# Side-chain swaps in a minibinder against a DUF357 protein

The target is a DUF357 domain-containing protein from unclassified Candidatus Bathyarchaeota.

Target sequence, possibly a single domain: MSAVKELLSEYIQNTERVFAEMKLSPDAVHVDREKARDIVDMAKRYLEDAKYYRDRKQFETGLASVAYGEGLLDALRLLGIAEFQWPQKK

Starting minibinder: DLEDLSEDEKELLFFELLIQKMRKRQQPAVNFLREMLKASESGDEEATKEVDKLVNEHLDIMLEEAKSYRKIFKKLAKIRKERKAERAKQ

All structures and binding effects here are computed, and none has been measured.

## 1. What does F73->M do in the binder's second helix?

Result: The variant ranks about the same as the starting design, which remains the template. F73 lies against the target's Y46, A64, S65 and Y68. Methionine keeps A64 and S65 and trades the tyrosines for T61, suggesting that a flexible nonpolar chain can substitute for the ring.

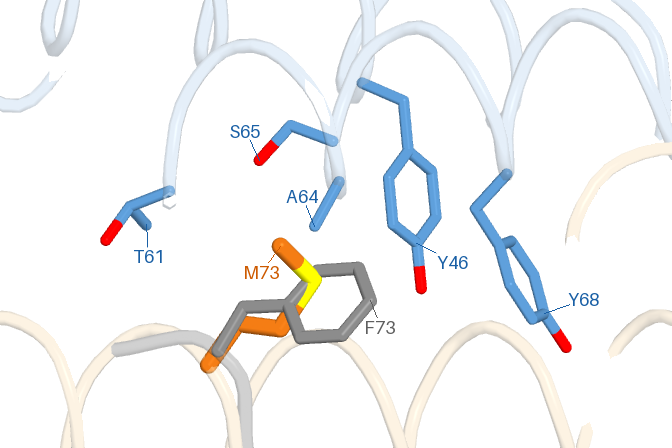
F73->M with target Y46, T61, A64, S65 and Y68; the old side chain is gray, the new one orange and the target's residues blue. These views use one predicted model apiece and draw its polar contacts as dashes; the text goes by what most predictions agree on, which may be fewer bonds.

## 2. How does V55->Q fare in the second helix?

Result: Predicted affinity decreases, and the swap is dropped. Valine only grazes the target's V31, while glutamine rests against it. A polar amide may be a poor partner for that nonpolar side chain. Binder K81 also approaches the like-charged target R56.

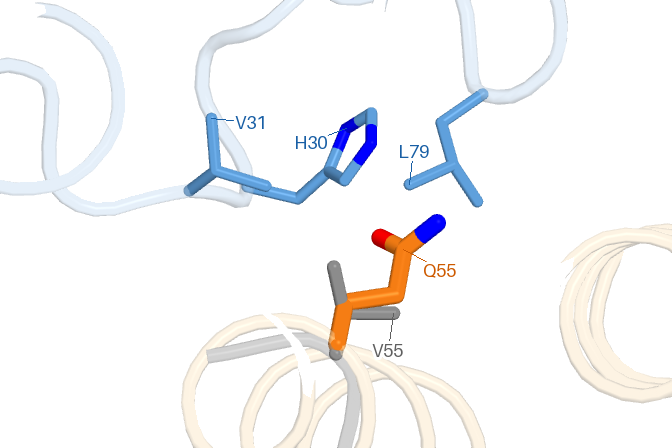
V55->Q with target H30, V31 and L79.

## 3. What happens with F15->T in the first helix?

Result: Computed binding is about level, so the template stays. The ring leans on the target's E60, whereas the smaller threonine just brushes E60 and A64. That ring contact apparently contributes little.

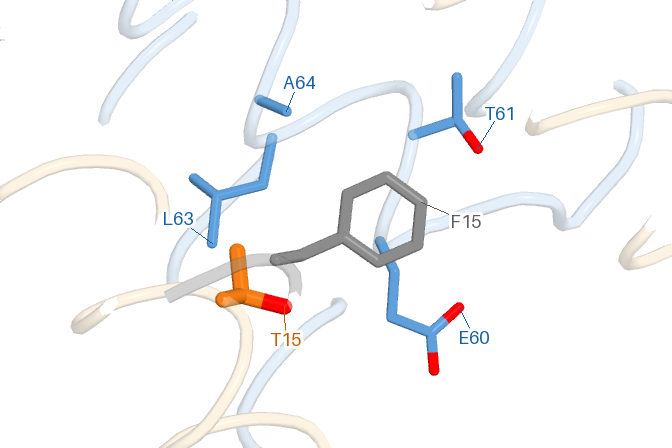
F15->T with target E60, T61, L63 and A64.

## 4. What comes of combining I19->M, R23->H and D52->H?

Result: The predicted effect is neutral, and none is kept. In the first helix, position 19 loses the target's A64 and A67, and position 23 loses its salt bridge to target E70. In the second, H52 gives up a hydrogen bond to target H30 but sits against it and V29. The contacts don't explain why these losses cost so little.

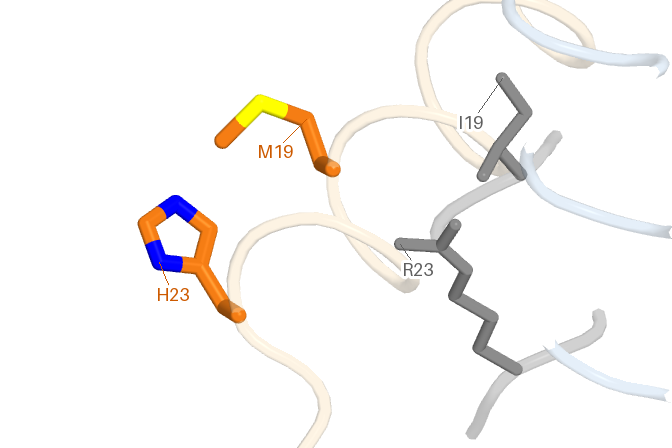
I19->M and R23->H, with the old binder laid onto the new pose and no target residue near enough to draw.

## 5. How do Q26->A and A66->F work out, one in each helix?

Result: The variant ranks far worse and is discarded. No reliable binding arrangement emerges. In the template, Q26 skims the target's Y68 and G71, while A66 nestles among target M42, Y68 and L72. A ring could crowd that spot, but the swaps are not tested separately.

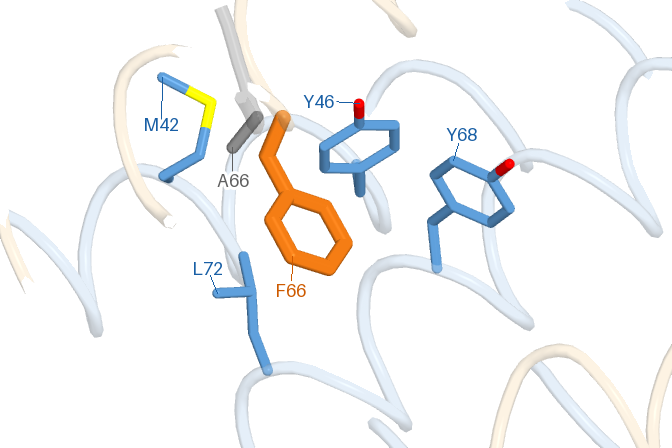
A66->F with target M42, Y46, Y68 and L72.

## 6. What follows from F15->Y and F73->Y?

Result: Predicted affinity is essentially unchanged, and the template stands. Each ring gains a hydroxyl. Y15 hydrogen-bonds to the target's E60 and reaches V4 and L63, while Y73 retains only target Y46 among its partners. A gain at one site may offset a loss at the other.

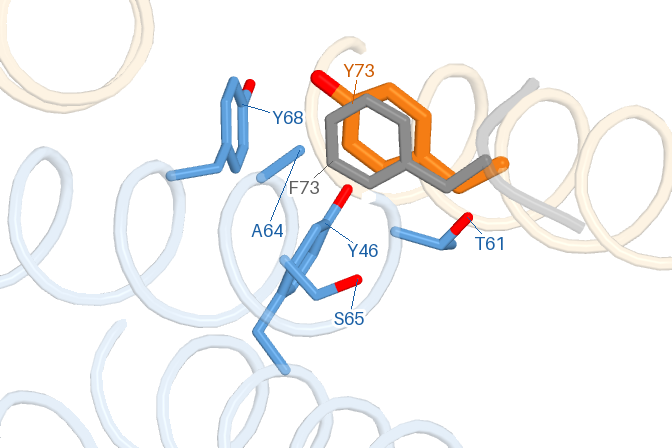
F73->Y with target Y46, T61, A64, S65 and Y68.

## 7. What does M62->F change in the second helix?

Result: The variant ranks level with the template and is not adopted. Methionine fits against the target's nonpolar I39, L72 and A75. Phenylalanine meets them only lightly, and binder L33 picks up target L79. Either hydrophobic side chain seems acceptable here.

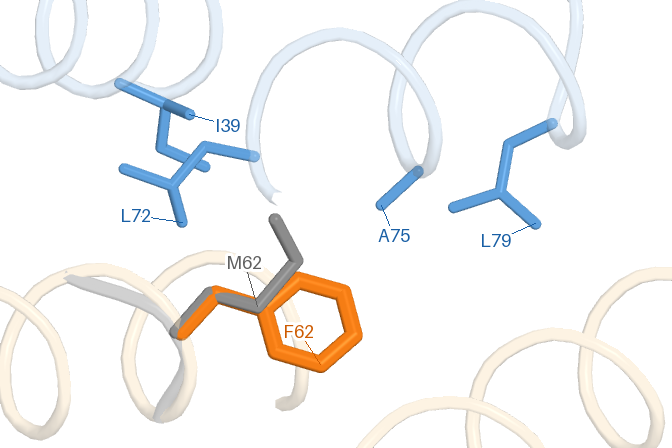
M62->F with target I39, L72, A75 and L79.

## 8. How does the second helix take N56->W and L63->K?

Result: Computed binding goes down sharply, so both are left behind. N56 hydrogen-bonds to the target's backbone at H30 and D32. Tryptophan lies along this loop without those bonds. K63 forms a salt bridge with target D38 but loses leucine's contact with target M42. Either loss could matter, and the new charge pair does not rescue the variant.

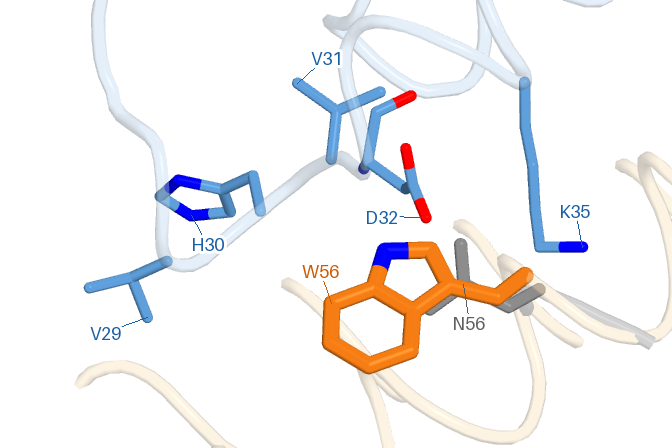
N56->W with target V29, H30, V31, D32 and K35.

## 9. What is the effect of L59->R, R70->M and F73->L?

Result: This second-helix trio is computed to be strongly unfavorable and is rejected. The model cannot place the binder with confidence. Arginine brings a charge to where leucine meets the target's K35, I39 and I81. Methionine cannot make R70's salt bridge to target D49, and L73 removes the ring beside target Y46. The charge at 59 is a plausible cause, though it is not isolated.

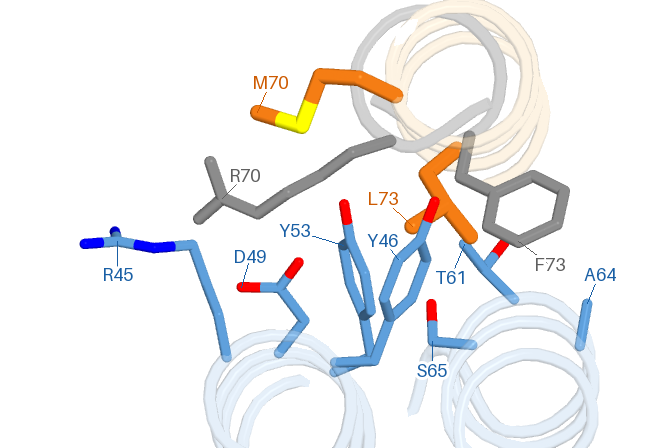
F73->L and R70->M laid onto the earlier design's pose, with target R45, Y46, D49, Y53, T61, A64 and S65.

## 10. Where do F15->M and E65->D lead?

Result: The ranking hardly moves, and the template is retained. M15 adds the target's L63 and A64 to the existing E60 contact. In the second helix, either acid at 65 only brushes target Y68. Position 15 again appears permissive.

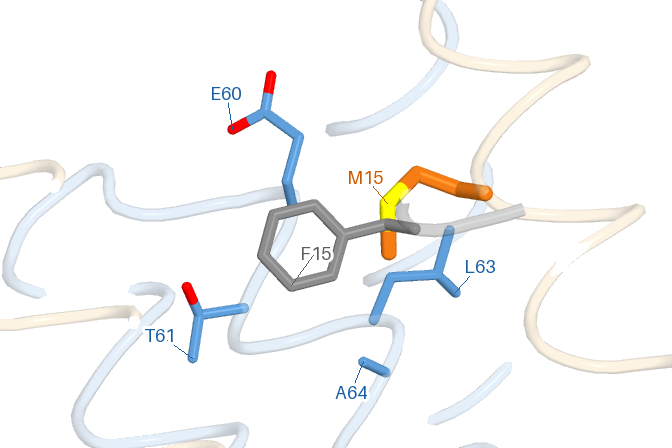
F15->M with target E60, T61, L63 and A64.

## 11. What does R70->N do by itself?

Result: Predicted affinity holds steady, so R70 stays. Arginine pairs with the target's D49 but also sits near the positive target R45. Asparagine hydrogen-bonds to D49 and stays against target Y46. Losing an attraction and a repulsion together may roughly balance out.

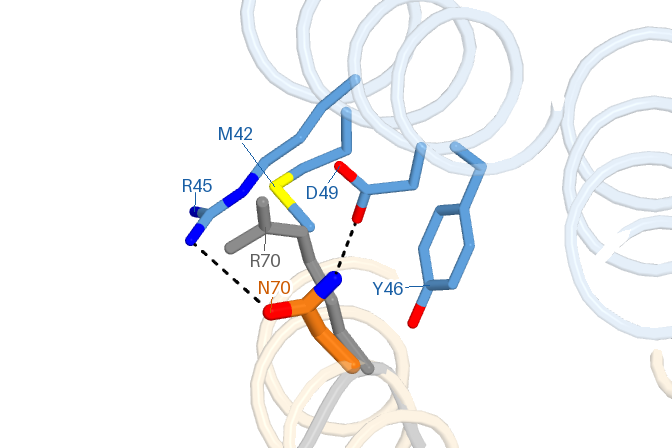
R70->N with target M42, R45, Y46 and D49.

## 12. How does R23->K fare in the first helix?

Result: Predicted affinity increases, and this variant becomes the template. Lysine keeps the salt bridge to the target's E70, adds a hydrogen bond to Y11 and settles against Y11, A67 and E70. Binder Q26 also reaches target L72. The slimmer charged tip probably fits this site more closely.

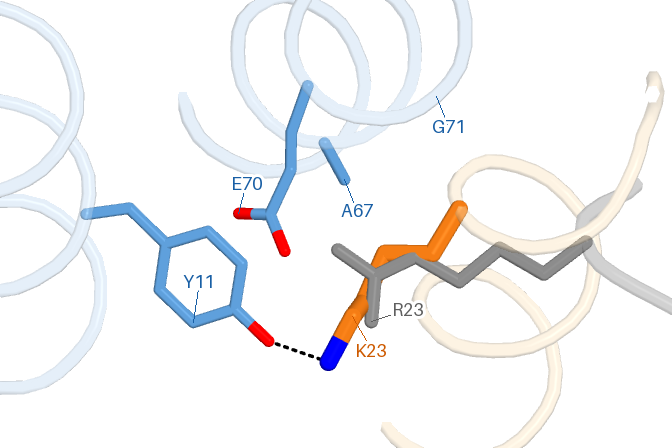
R23->K, with the old binder laid onto the new pose, beside target Y11, A67, E70 and G71.

## 13. What about R25->K in the first helix?

Result: The predicted effect is negative, so R25 remains. In the new template, arginine lies against the target's Y68, but lysine finds no lasting partner. Binder M22 and K23 also slip off target A67. Arginine's flat guanidinium group may suit the aromatic ring better.

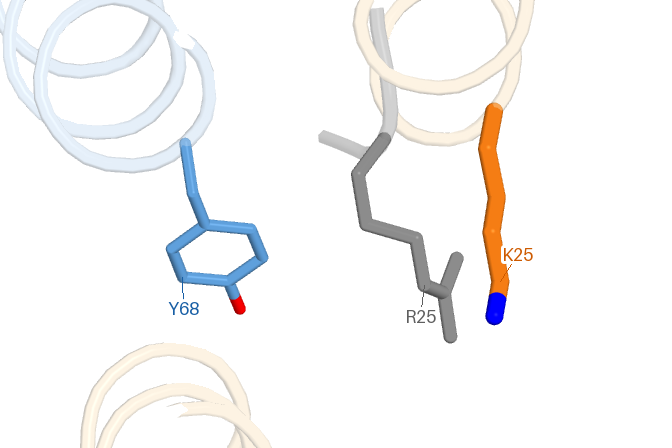
R25->K with target Y68.

## 14. What happens when I19->L joins E65->I?

Result: The variant ranks much worse, and neither swap is kept. Position 19 retains the target's L63 and A67 but loses Y11. Isoleucine cannot make the hydrogen bond that E65 forms with target Y68 in this template. Binder R25 loses Y68 too, so the cost may be spread across both helices.

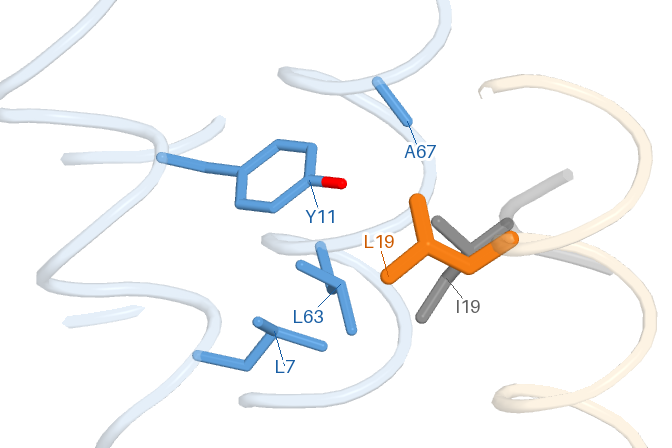
I19->L with target L7, Y11, L63 and A67.

## 15. How do E11->V, I19->R and V30->F act in the first helix?

Result: Computed binding goes down steeply, and the template is unchanged. V11 removes a like-charge encounter with the target's E60. R19 hydrogen-bonds to target Y11 but leaves L63 and A67. V30 fits among target A75, L78 and L79, whereas F30 merely grazes L78. The lost hydrophobic contacts at 19 and 30 could both contribute.

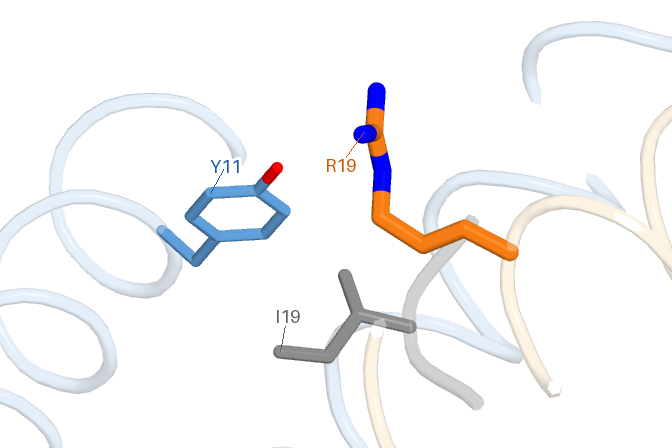
I19->R, with the old binder laid onto the new pose, beside target Y11.

## 16. What comes of L12->E and K74->R?

Result: The pair is computed to be favorable and carries forward into the template. Neither residue at 12, in the first helix, holds a consistent target contact. In the second, K74 only skims the target's Y53, while R74 hydrogen-bonds to it through the binder backbone. Binder E11 also stops crowding target E60. A small shift in pose may help, but neither swap can be credited alone.

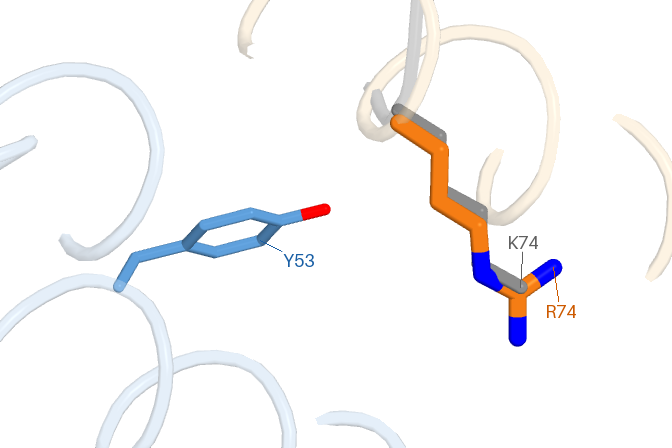
K74->R with target Y53.

## 17. What does F73->H do in the second helix?

Result: Predicted affinity decreases, so F73 stays. Phenylalanine covers the target's Y46, A64 and S65. Histidine instead hydrogen-bonds to target S65 and the T61 backbone, while binder K23 loses its bond to target Y11. Since methionine and tyrosine were tolerated earlier, this site probably prefers more hydrophobic surface than histidine offers.

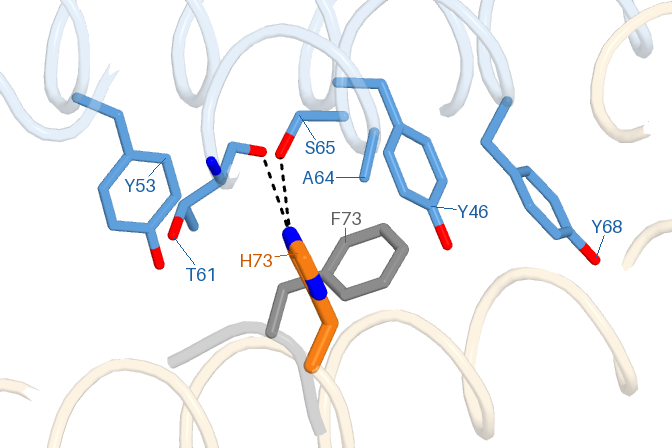
F73->H with target Y46, Y53, T61, A64, S65 and Y68.

## 18. How do I19->A, R34->K and M62->F combine?

Result: The variant ranks better and becomes the template. A19 keeps the target's L63 but loses A64. K34 stays against target L78 without arginine's bond to its backbone, and F62 keeps target I39 but loses L72.

The gains lie elsewhere: binder E12 meets target V4 and hydrogen-bonds to the A3 backbone, and binder E16 reaches target L7. A smaller residue at 19 may let the first helix settle closer. That remains an inference, as only M62->F was tried alone, with a neutral outcome on the starting design.

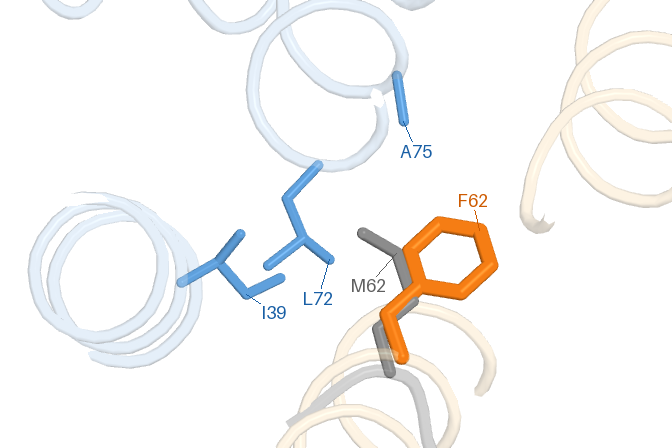
M62->F with target I39, L72 and A75.

## 19. What follows from A66->Y, Y69->E and R80->H?

Result: The predicted effect is negative, and these second-helix swaps are dropped. Y66 adds contacts with the target's Y46 and L72, and E69 hydrogen-bonds to target Y68, where Y69 rested. However, H80 loses the salt bridge to target E60, and binder Q26 loses its bond to target Y68. Bulk at 66 may disturb its neighbors, though the other swaps could be responsible.

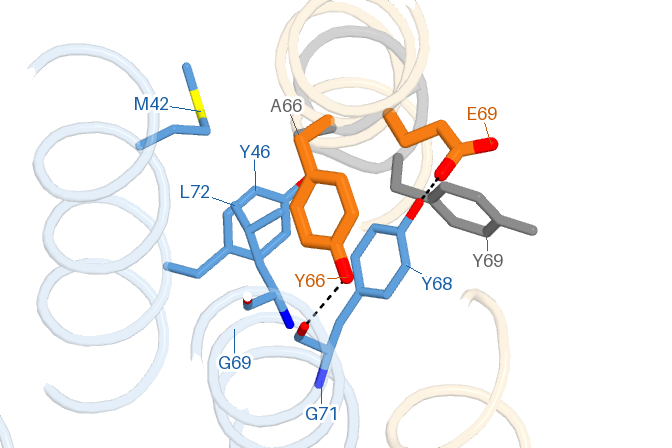
A66->Y and Y69->E with target M42, Y46, Y68, G69, G71 and L72.

## What the predictions favor against this target

The best design is variant 18, carrying L12->E, I19->A, R23->K, R34->K, M62->F and K74->R. It ranks far better than the start, with a confidently predicted interface.

Final sequence: DLEDLSEDEKEELFFELLAQKMKKRQQPAVNFLKEMLKASESGDEEATKEVDKLVNEHLDIFLEEAKSYRKIFRKLAKIRKERKAERAKQ

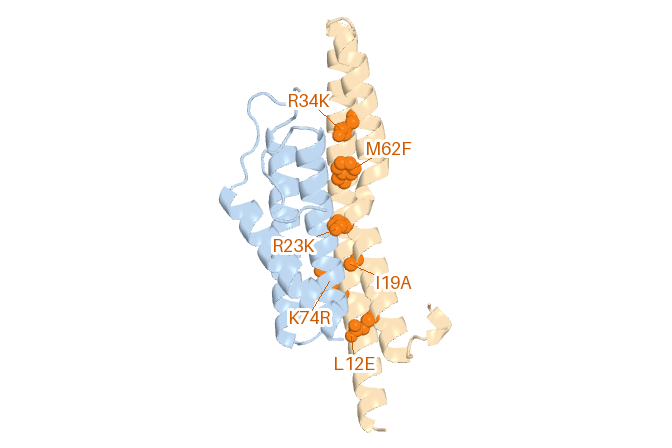
The final complex, with the target pale blue, the binder pale orange and side chains that differ from the start as orange spheres.

On the binder's first helix, the predictions favor lysine at 23, beside target Y11 and A67, and arginine at 25, against target Y68. Each preference rests on a single swap. Compact V30 fits target A75, L78 and L79. Position 15 is forgiving, and alanine at 19 is supported only in combination.

On the second helix, the modelled interface relies on hydrophobic L59, F62 and L63 over target I39 and M42, and on N56 bonding to the target's loop backbone. Position 73 favors a sizable, largely nonpolar side chain. Binder D60, R70 and R80 pair with target K35, D49 and E60, respectively, although asparagine serves about equally at 70.

The predictions argue against glutamine at 55, lysine at 25 and histidine at 73. Less certainly, because these swaps came in groups, they discourage rings at 30, 56 and 66 and positive charges at 19, 59 and 63.